# Single changes to a nanobody against a Pseudomonas ABM domain protein

The target was an ABM domain-containing protein from Pseudomonas. The site combined a helical surface with neighboring strands and offered both nonpolar and charged side chains.

Target sequence: MSSTASNSIRIRAAQGRADELGEHLNQLLATLRQAPGCLGYELRRDHLDPQRWSVHGQWRSAAEMQAHFNLPAAQGFIDLLARRLACALDFDH

Starting nanobody (VHH): QWQLVESGGGLVQAGGSLRLSCTASGFTVSTRLIGWYRQTAGNEREWVAFIYNSGRTIYADSVKGRFTISRDNAKNTVYLQMNSLKPEDTAVYYCATVGGGPDGKFNYWGQGTPVTVSS

Folding the sequences together gives this model.
Amino acid sequence: MSSTASNSIRIRAAQGRADELGEHLNQLLATLRQAPGCLGYELRRDHLDPQRWSVHGQWRSAAEMQAHFNLPAAQGFIDLLARRLACALDFDH
Amino acid sequence: QWQLVESGGGLVQAGGSLRLSCTASGFTVSTRLIGWYRQTAGNEREWVAFIYNSGRTIYADSVKGRFTISRDNAKNTVYLQMNSLKPEDTAVYYCATVGGGPDGKFNYWGQGTPVTVSS
Repeated sequence: MSSTASNSIRIRAAQGRADELGEHLNQLLATLRQAPGCLGYELRRDHLDPQRWSVHGQWRSAAEMQAHFNLPAAQGFIDLLARRLACALDFDH
Repeated sequence: QWQLVESGGGLVQAGGSLRLSCTASGFTVSTRLIGWYRQTAGNEREWVAFIYNSGRTIYADSVKGRFTISRDNAKNTVYLQMNSLKPEDTAVYYCATVGGGPDGKFNYWGQGTPVTVSS
């Protein structure tokens, strides 16, 4: 049987923009949760480092997660760097 | 099946230039979000520059104006032109895709090419 898959993304906010980053992440995740095979996404702010957010997604299969992250999700997250809402992204799997 | 091979690293004096290459096989670079990270000893990898499938580019503030990412689709190769190099640019430079590869991991990484900038 195919197994579920998960992804983890750690995002460091640009200085002074941590709250604004959280708002944009919520909007992005609302869209990304609609992808085929997405079981859910969680967004958490690090209590010890309030400049850091993390995003954790759960997927029905690795193939569906991979299809989602080939371009659409990667573009959404990378655009946070382009808009200078984030200064670092770490895409863990 | 997928392979990313970085080259062009080496030792250079501060103020000098290097051009890094990342040649892909098993997939077409223009269909992926791809770019460069770098890593110094004891630290996490940090992003440097990305090129979108559309050709749009973005840069970390620390390299903007000095580094240029580009793509040659005929050679299936992504380049990082590094000018005005500083000792703090010393790192192992990695080419990576974002958004998954054949192993299901979110990033697919090359082996890295070391760059040393001497003062």

All structures and effects on binding were computed, not measured. Numbering is sequential along each chain and follows no antibody scheme. Each round made one change to the parent, the best design up to that point.

## Round 1: F106→V

F106→V, in CDR3, was predicted to be tolerated, with no real gain, and was not kept. Phenylalanine had touched target I9, F69, F91 and H93. Valine held F69 and F91 and traded the others for D92, suggesting that a smaller nonpolar group could serve here.

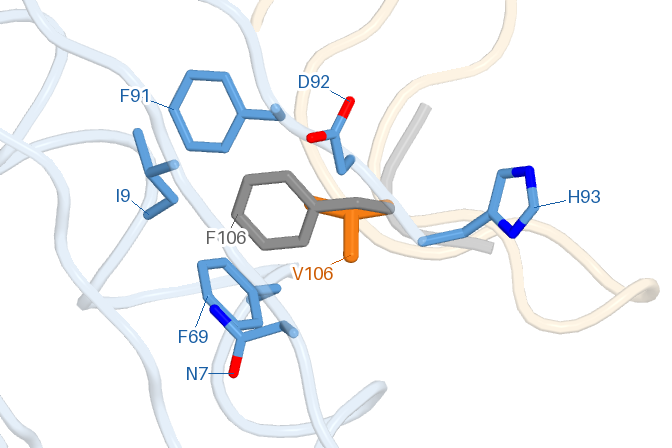
F106→V, with the old side chain in gray, the new one in orange, and target residues including I9, F69 and F91 in blue. In every panel, a dashed line is a polar contact in that particular model; the text follows the consensus of the predictions, so the two can differ.

## Round 2: I58→E

Predicted affinity fell sharply with I58→E in CDR2. Isoleucine had rested against target I78 and A82, whereas the variant could not be placed reliably. A carboxylate probably paid too much to shed water beside these nonpolar residues.

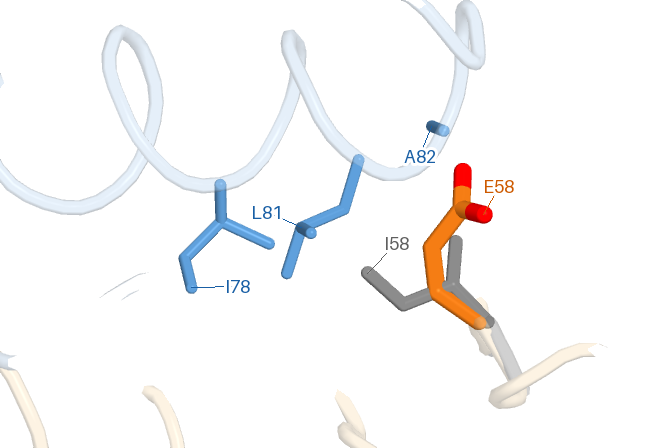
I58→E, overlaid on the parent's pose, near target I78, L81 and A82.

## Round 3: F50→L

The calculation strongly disfavored F50→L in CDR2. The ring had lain against target I78, and with leucine no dependable complex emerged. Leucine is also hydrophobic, so the size or flat face of the ring probably mattered.

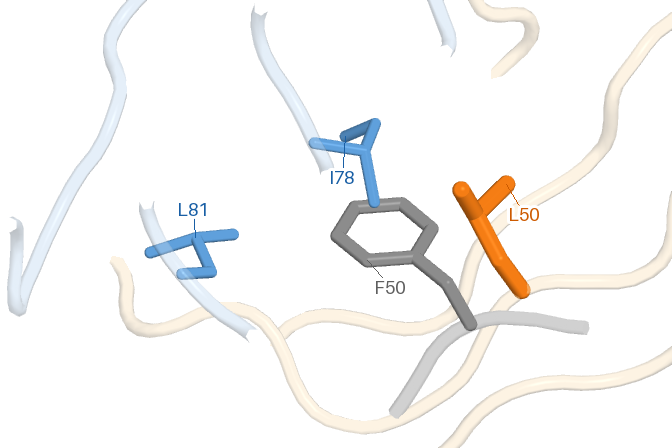
F50→L beside target I78 and L81.

## Round 4: F106→M

F106→M left predicted affinity about level, and the parent stayed. Like valine, methionine retained target F69 and F91 while giving up I9 and H93. It also reached target M65 and D92, with a backbone hydrogen bond to the latter, for no net benefit.

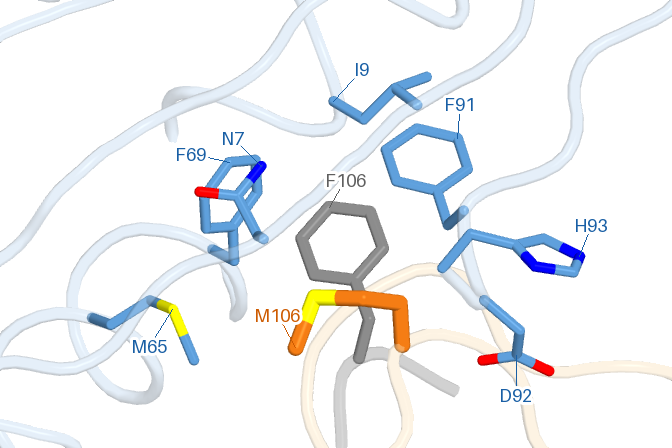
F106→M among target M65, F69, F91 and D92.

## Round 5: Y52→W

Y52→W, in CDR2, was predicted to impair binding. Tyrosine had contacted target Q75 and I78 and hydrogen-bonded to D79. The variant's placement was uncertain, but the bulkier indole, lacking a hydroxyl, may have been unable to serve both roles.

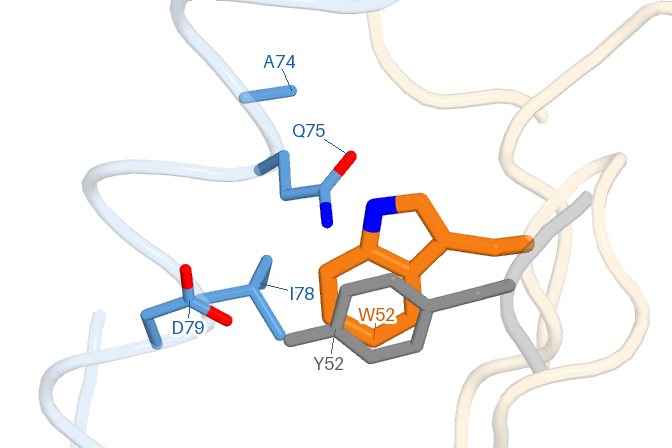
Y52→W near target Q75, I78 and D79.

## Round 6: P102→Y

The CDR3 change P102→Y was neutral in the calculation and was not adopted. Proline had only grazed target Q66, and tyrosine found no lasting partner, consistent with a position at the rim of the interface.

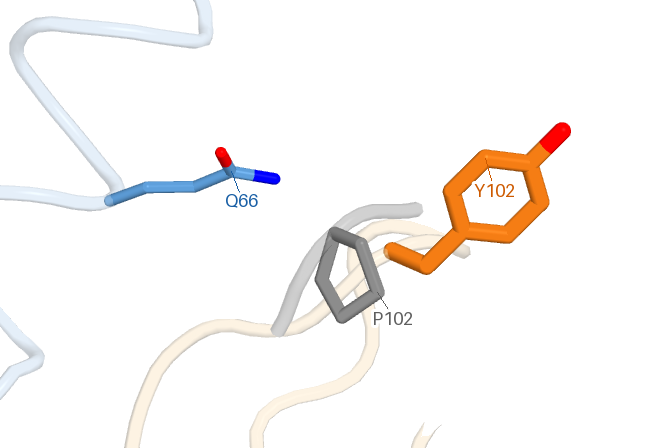
P102→Y with target Q66.

## Round 7: G99→K

Predicted affinity was lower with G99→K in CDR3. Glycine had shared a backbone-to-backbone hydrogen bond with target N70, and the lysine variant gave no convincing arrangement. Such a close approach may have left little room for a long side chain.

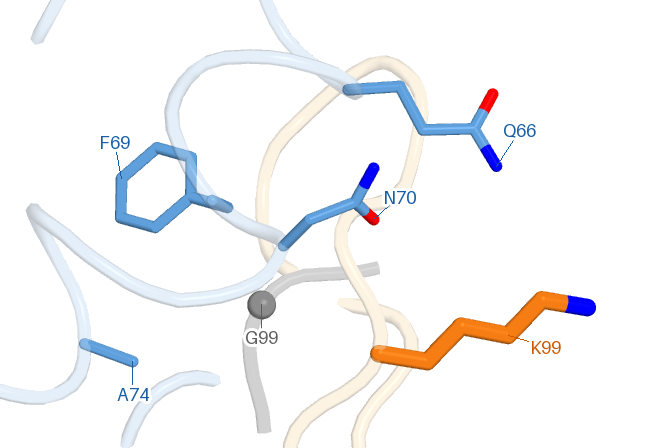
G99→K near target F69, N70 and A74.

## Round 8: G104→E

G104→E, also in CDR3, made little difference to predicted binding and was set aside. Glycine's backbone hydrogen bond to target H93 gave way to glancing contacts with T4, A62 and M65, so that bond appeared dispensable.

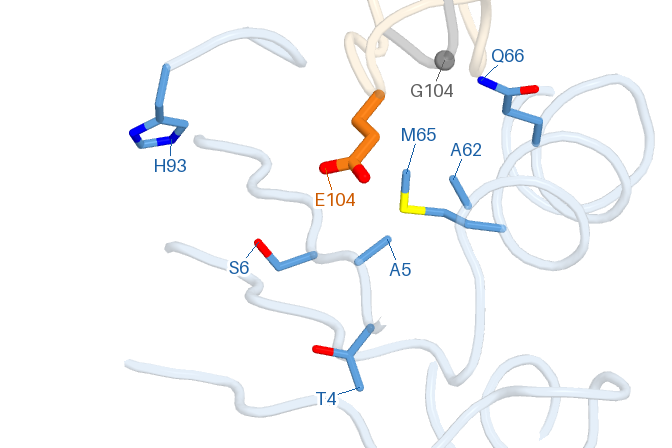
G104→E with target T4, A62, M65 and H93.

## Round 9: F50→W

Predicted affinity rose markedly with F50→W, and this variant became the parent. Tryptophan kept the contact with target I78 and extended to F91, spanning helix and strand. Elsewhere, binder Y37 gained a hydrogen bond to the target L89 backbone, and binder L33 reached target L71 and Q75, although binder R32 and N53 lost hydrogen bonds. Together with the leucine result, this suggested a space best filled by a large aromatic ring.

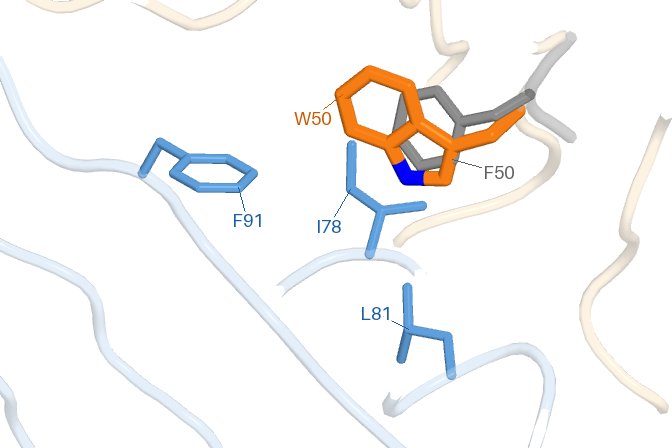
F50→W beside target I78, L81 and F91.

## Round 10: G101→D

G101→D, in CDR3, was predicted to be severely damaging. In this parent, glycine only brushed target Q66, and the variant had no reliable pose. So faint a contact did not explain the result; the loop may have needed glycine's flexibility.

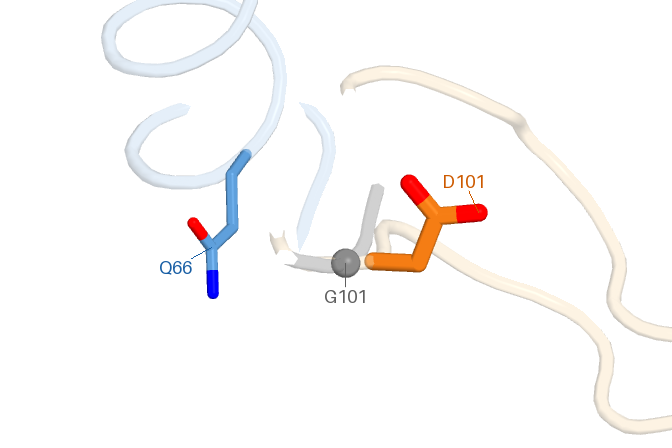
G101→D, overlaid on the parent's pose, near target Q66.

## Round 11: N107→W

N107→W, in CDR3, was heavily disfavored by the calculation. Asparagine had hydrogen-bonded to the backbone of target F91 and D92 and leaned on F91 and H93. Tryptophan retained only the packing against F91, and its bulk may have fitted poorly along the strand.

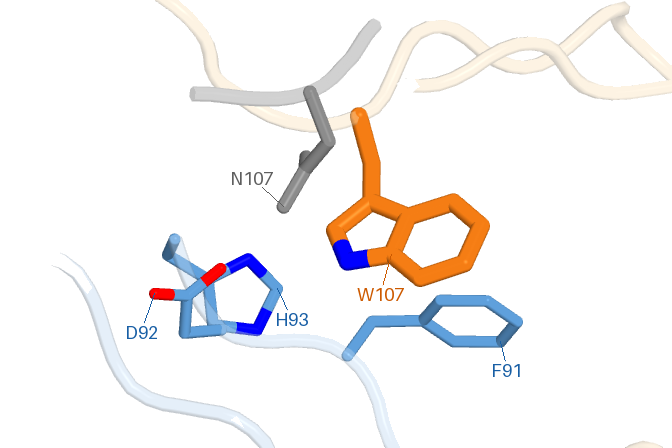
N107→W alongside target F91, D92 and H93.

## Round 12: L33→Y

With L33→Y in CDR1, predicted affinity was much lower. Leucine had covered target L71, A74, Q75 and I78. Tyrosine added a hydrogen bond to Q75 but lost L71, while binder Y52 and N53 lost packing against target D79 and L71, respectively. The larger ring may have disturbed its neighbors' fit.

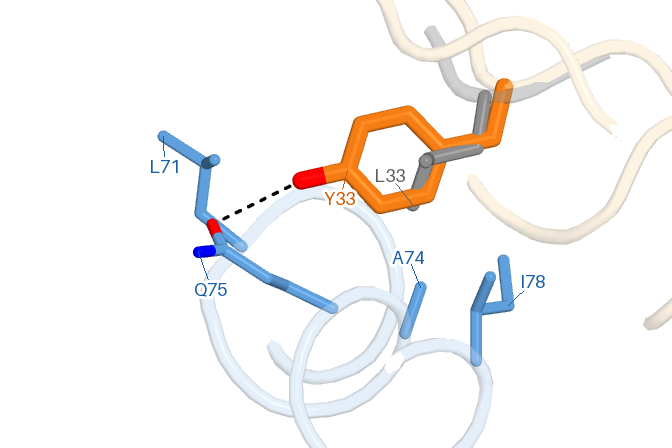
L33→Y with target L71, A74, Q75 and I78.

## Round 13: V98→Y

The CDR3 change V98→Y was predicted to impair binding greatly. Valine had sat against target F91, and the tyrosine variant could not be positioned with confidence. A long, rigid ring was probably more than this space could hold.

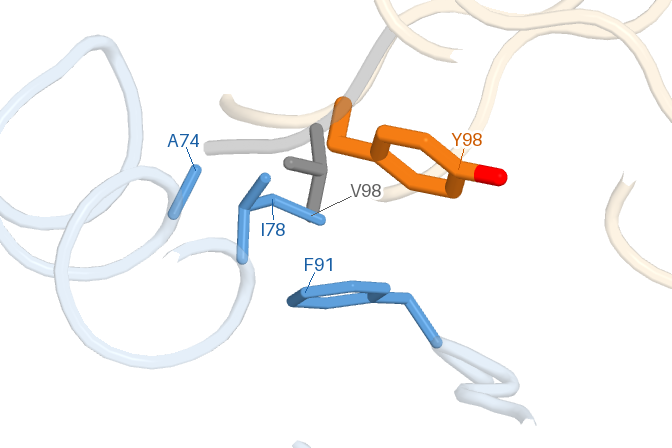
V98→Y near target A74, I78 and F91.

## Round 14: F106→N

Predicted affinity fell steeply with F106→N. In this parent, phenylalanine contacted target N7, I9, M65, F69 and F91. Asparagine kept only N7 and added a hydrogen bond to the target D92 backbone, while binder W50 lost target F91. Since valine and methionine had been tolerated, albeit in the earlier parent, nonpolar character seemed more important than aromaticity.

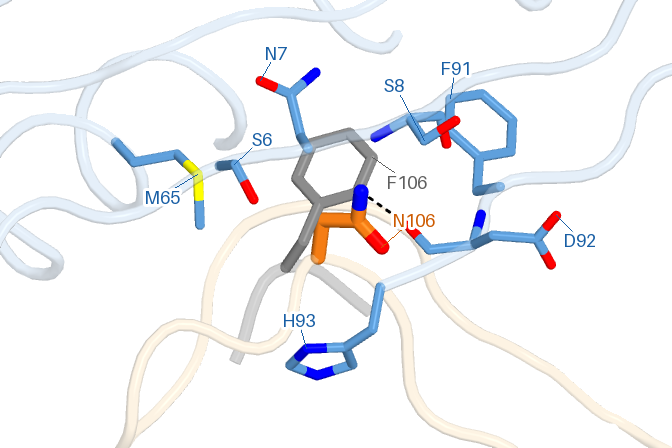
F106→N among target N7, M65, F91 and D92.

## Round 15: V98→I

V98→I was predicted to improve binding and was carried forward. Where valine had touched only target F91, isoleucine also reached A74 and I78. One extra carbon apparently filled a gap too small for tyrosine. A close approach between the positive charges of binder R45 and target R10 also disappeared, which may have helped.

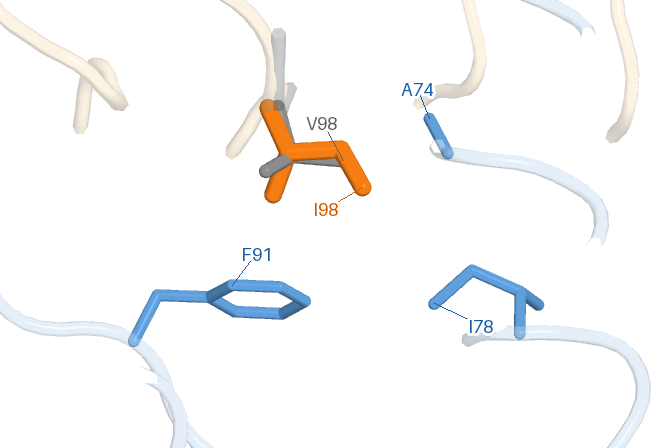
V98→I near target A74, I78 and F91.

## Round 16: N107→G

The calculation favored N107→G, which joined the parent. Asparagine's packing on target F91 and hydrogen bond to the D92 backbone were lost, and glycine scarcely met the target. However, binder W109 now lay against target F91, and the backbone of binder G100 hydrogen-bonded to target N70. Removing the side chain may have let the surrounding residues settle closer.

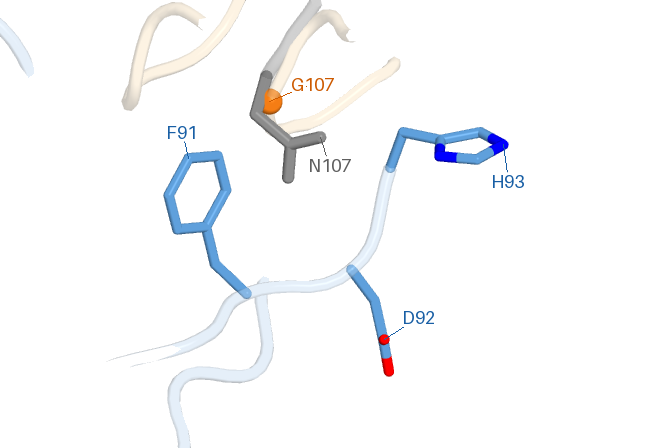
N107→G alongside target F91, D92 and H93.

## Round 17: G107→F

G107→F was predicted to be highly damaging and was dropped. Unlike glycine, phenylalanine packed against target F91 and made a backbone hydrogen bond to H93. In the binder framework, though, R45 and W47 lost their hydrogen bonds to the target backbone at F91 and C87. As with tryptophan, bulk here seemed to interfere with the fit along the strand.

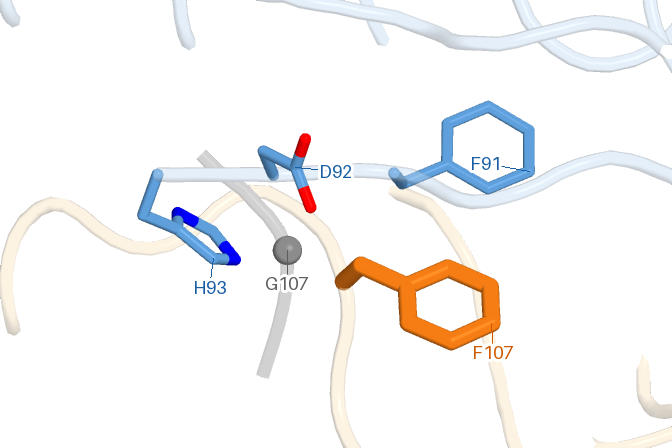
G107→F alongside target F91, D92 and H93.

## Final design: F50→W + V98→I + N107→G

The best design carried F50→W + V98→I + N107→G. Its predicted affinity was far higher than that of the starting nanobody, and its interface was modelled with confidence.

Final sequence: QWQLVESGGGLVQAGGSLRLSCTASGFTVSTRLIGWYRQTAGNEREWVAWIYNSGRTIYADSVKGRFTISRDNAKNTVYLQMNSLKPEDTAVYYCATIGGGPDGKFGYWGQGTPVTVSS

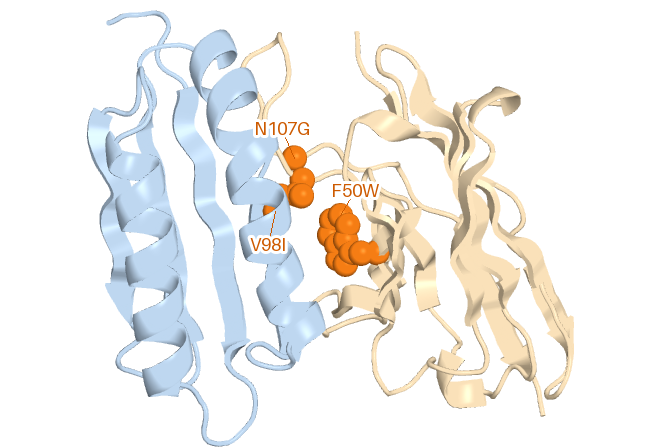
The whole final complex, with the target in pale blue, the binder in pale orange, and side chains that differ from the start as orange spheres.

## What the predictions favored against this target

The predictions favored a closely fitted nonpolar surface over target I78 and F91. On the binder, this meant a large aromatic at position 50, best tryptophan, and a branched aliphatic at 98, best isoleucine, flanked by L33 and I58. Position 106 called for a hydrophobic side chain facing target F69 and F91, while glycine did best at 107.

Polar contacts surrounded this core in the final model. Binder Y52 and R56 engaged target D79, and framework residues Y37, R45 and W47 hydrogen-bonded to the target's strand backbone. Binder E44, R45 and D61 formed salt bridges with target R52, D90 and R84, respectively. Of these binder residues, only Y52 was varied, and tyrosine was preferred to tryptophan.

The calculations argued against aromatic bulk at binder positions 33, 98 and 107, a smaller side chain at 50, charged or polar replacements at 58 and 106, and charged residues in place of G99 or G101. A new hydrogen bond did not make up for lost nonpolar packing at either 33 or 106.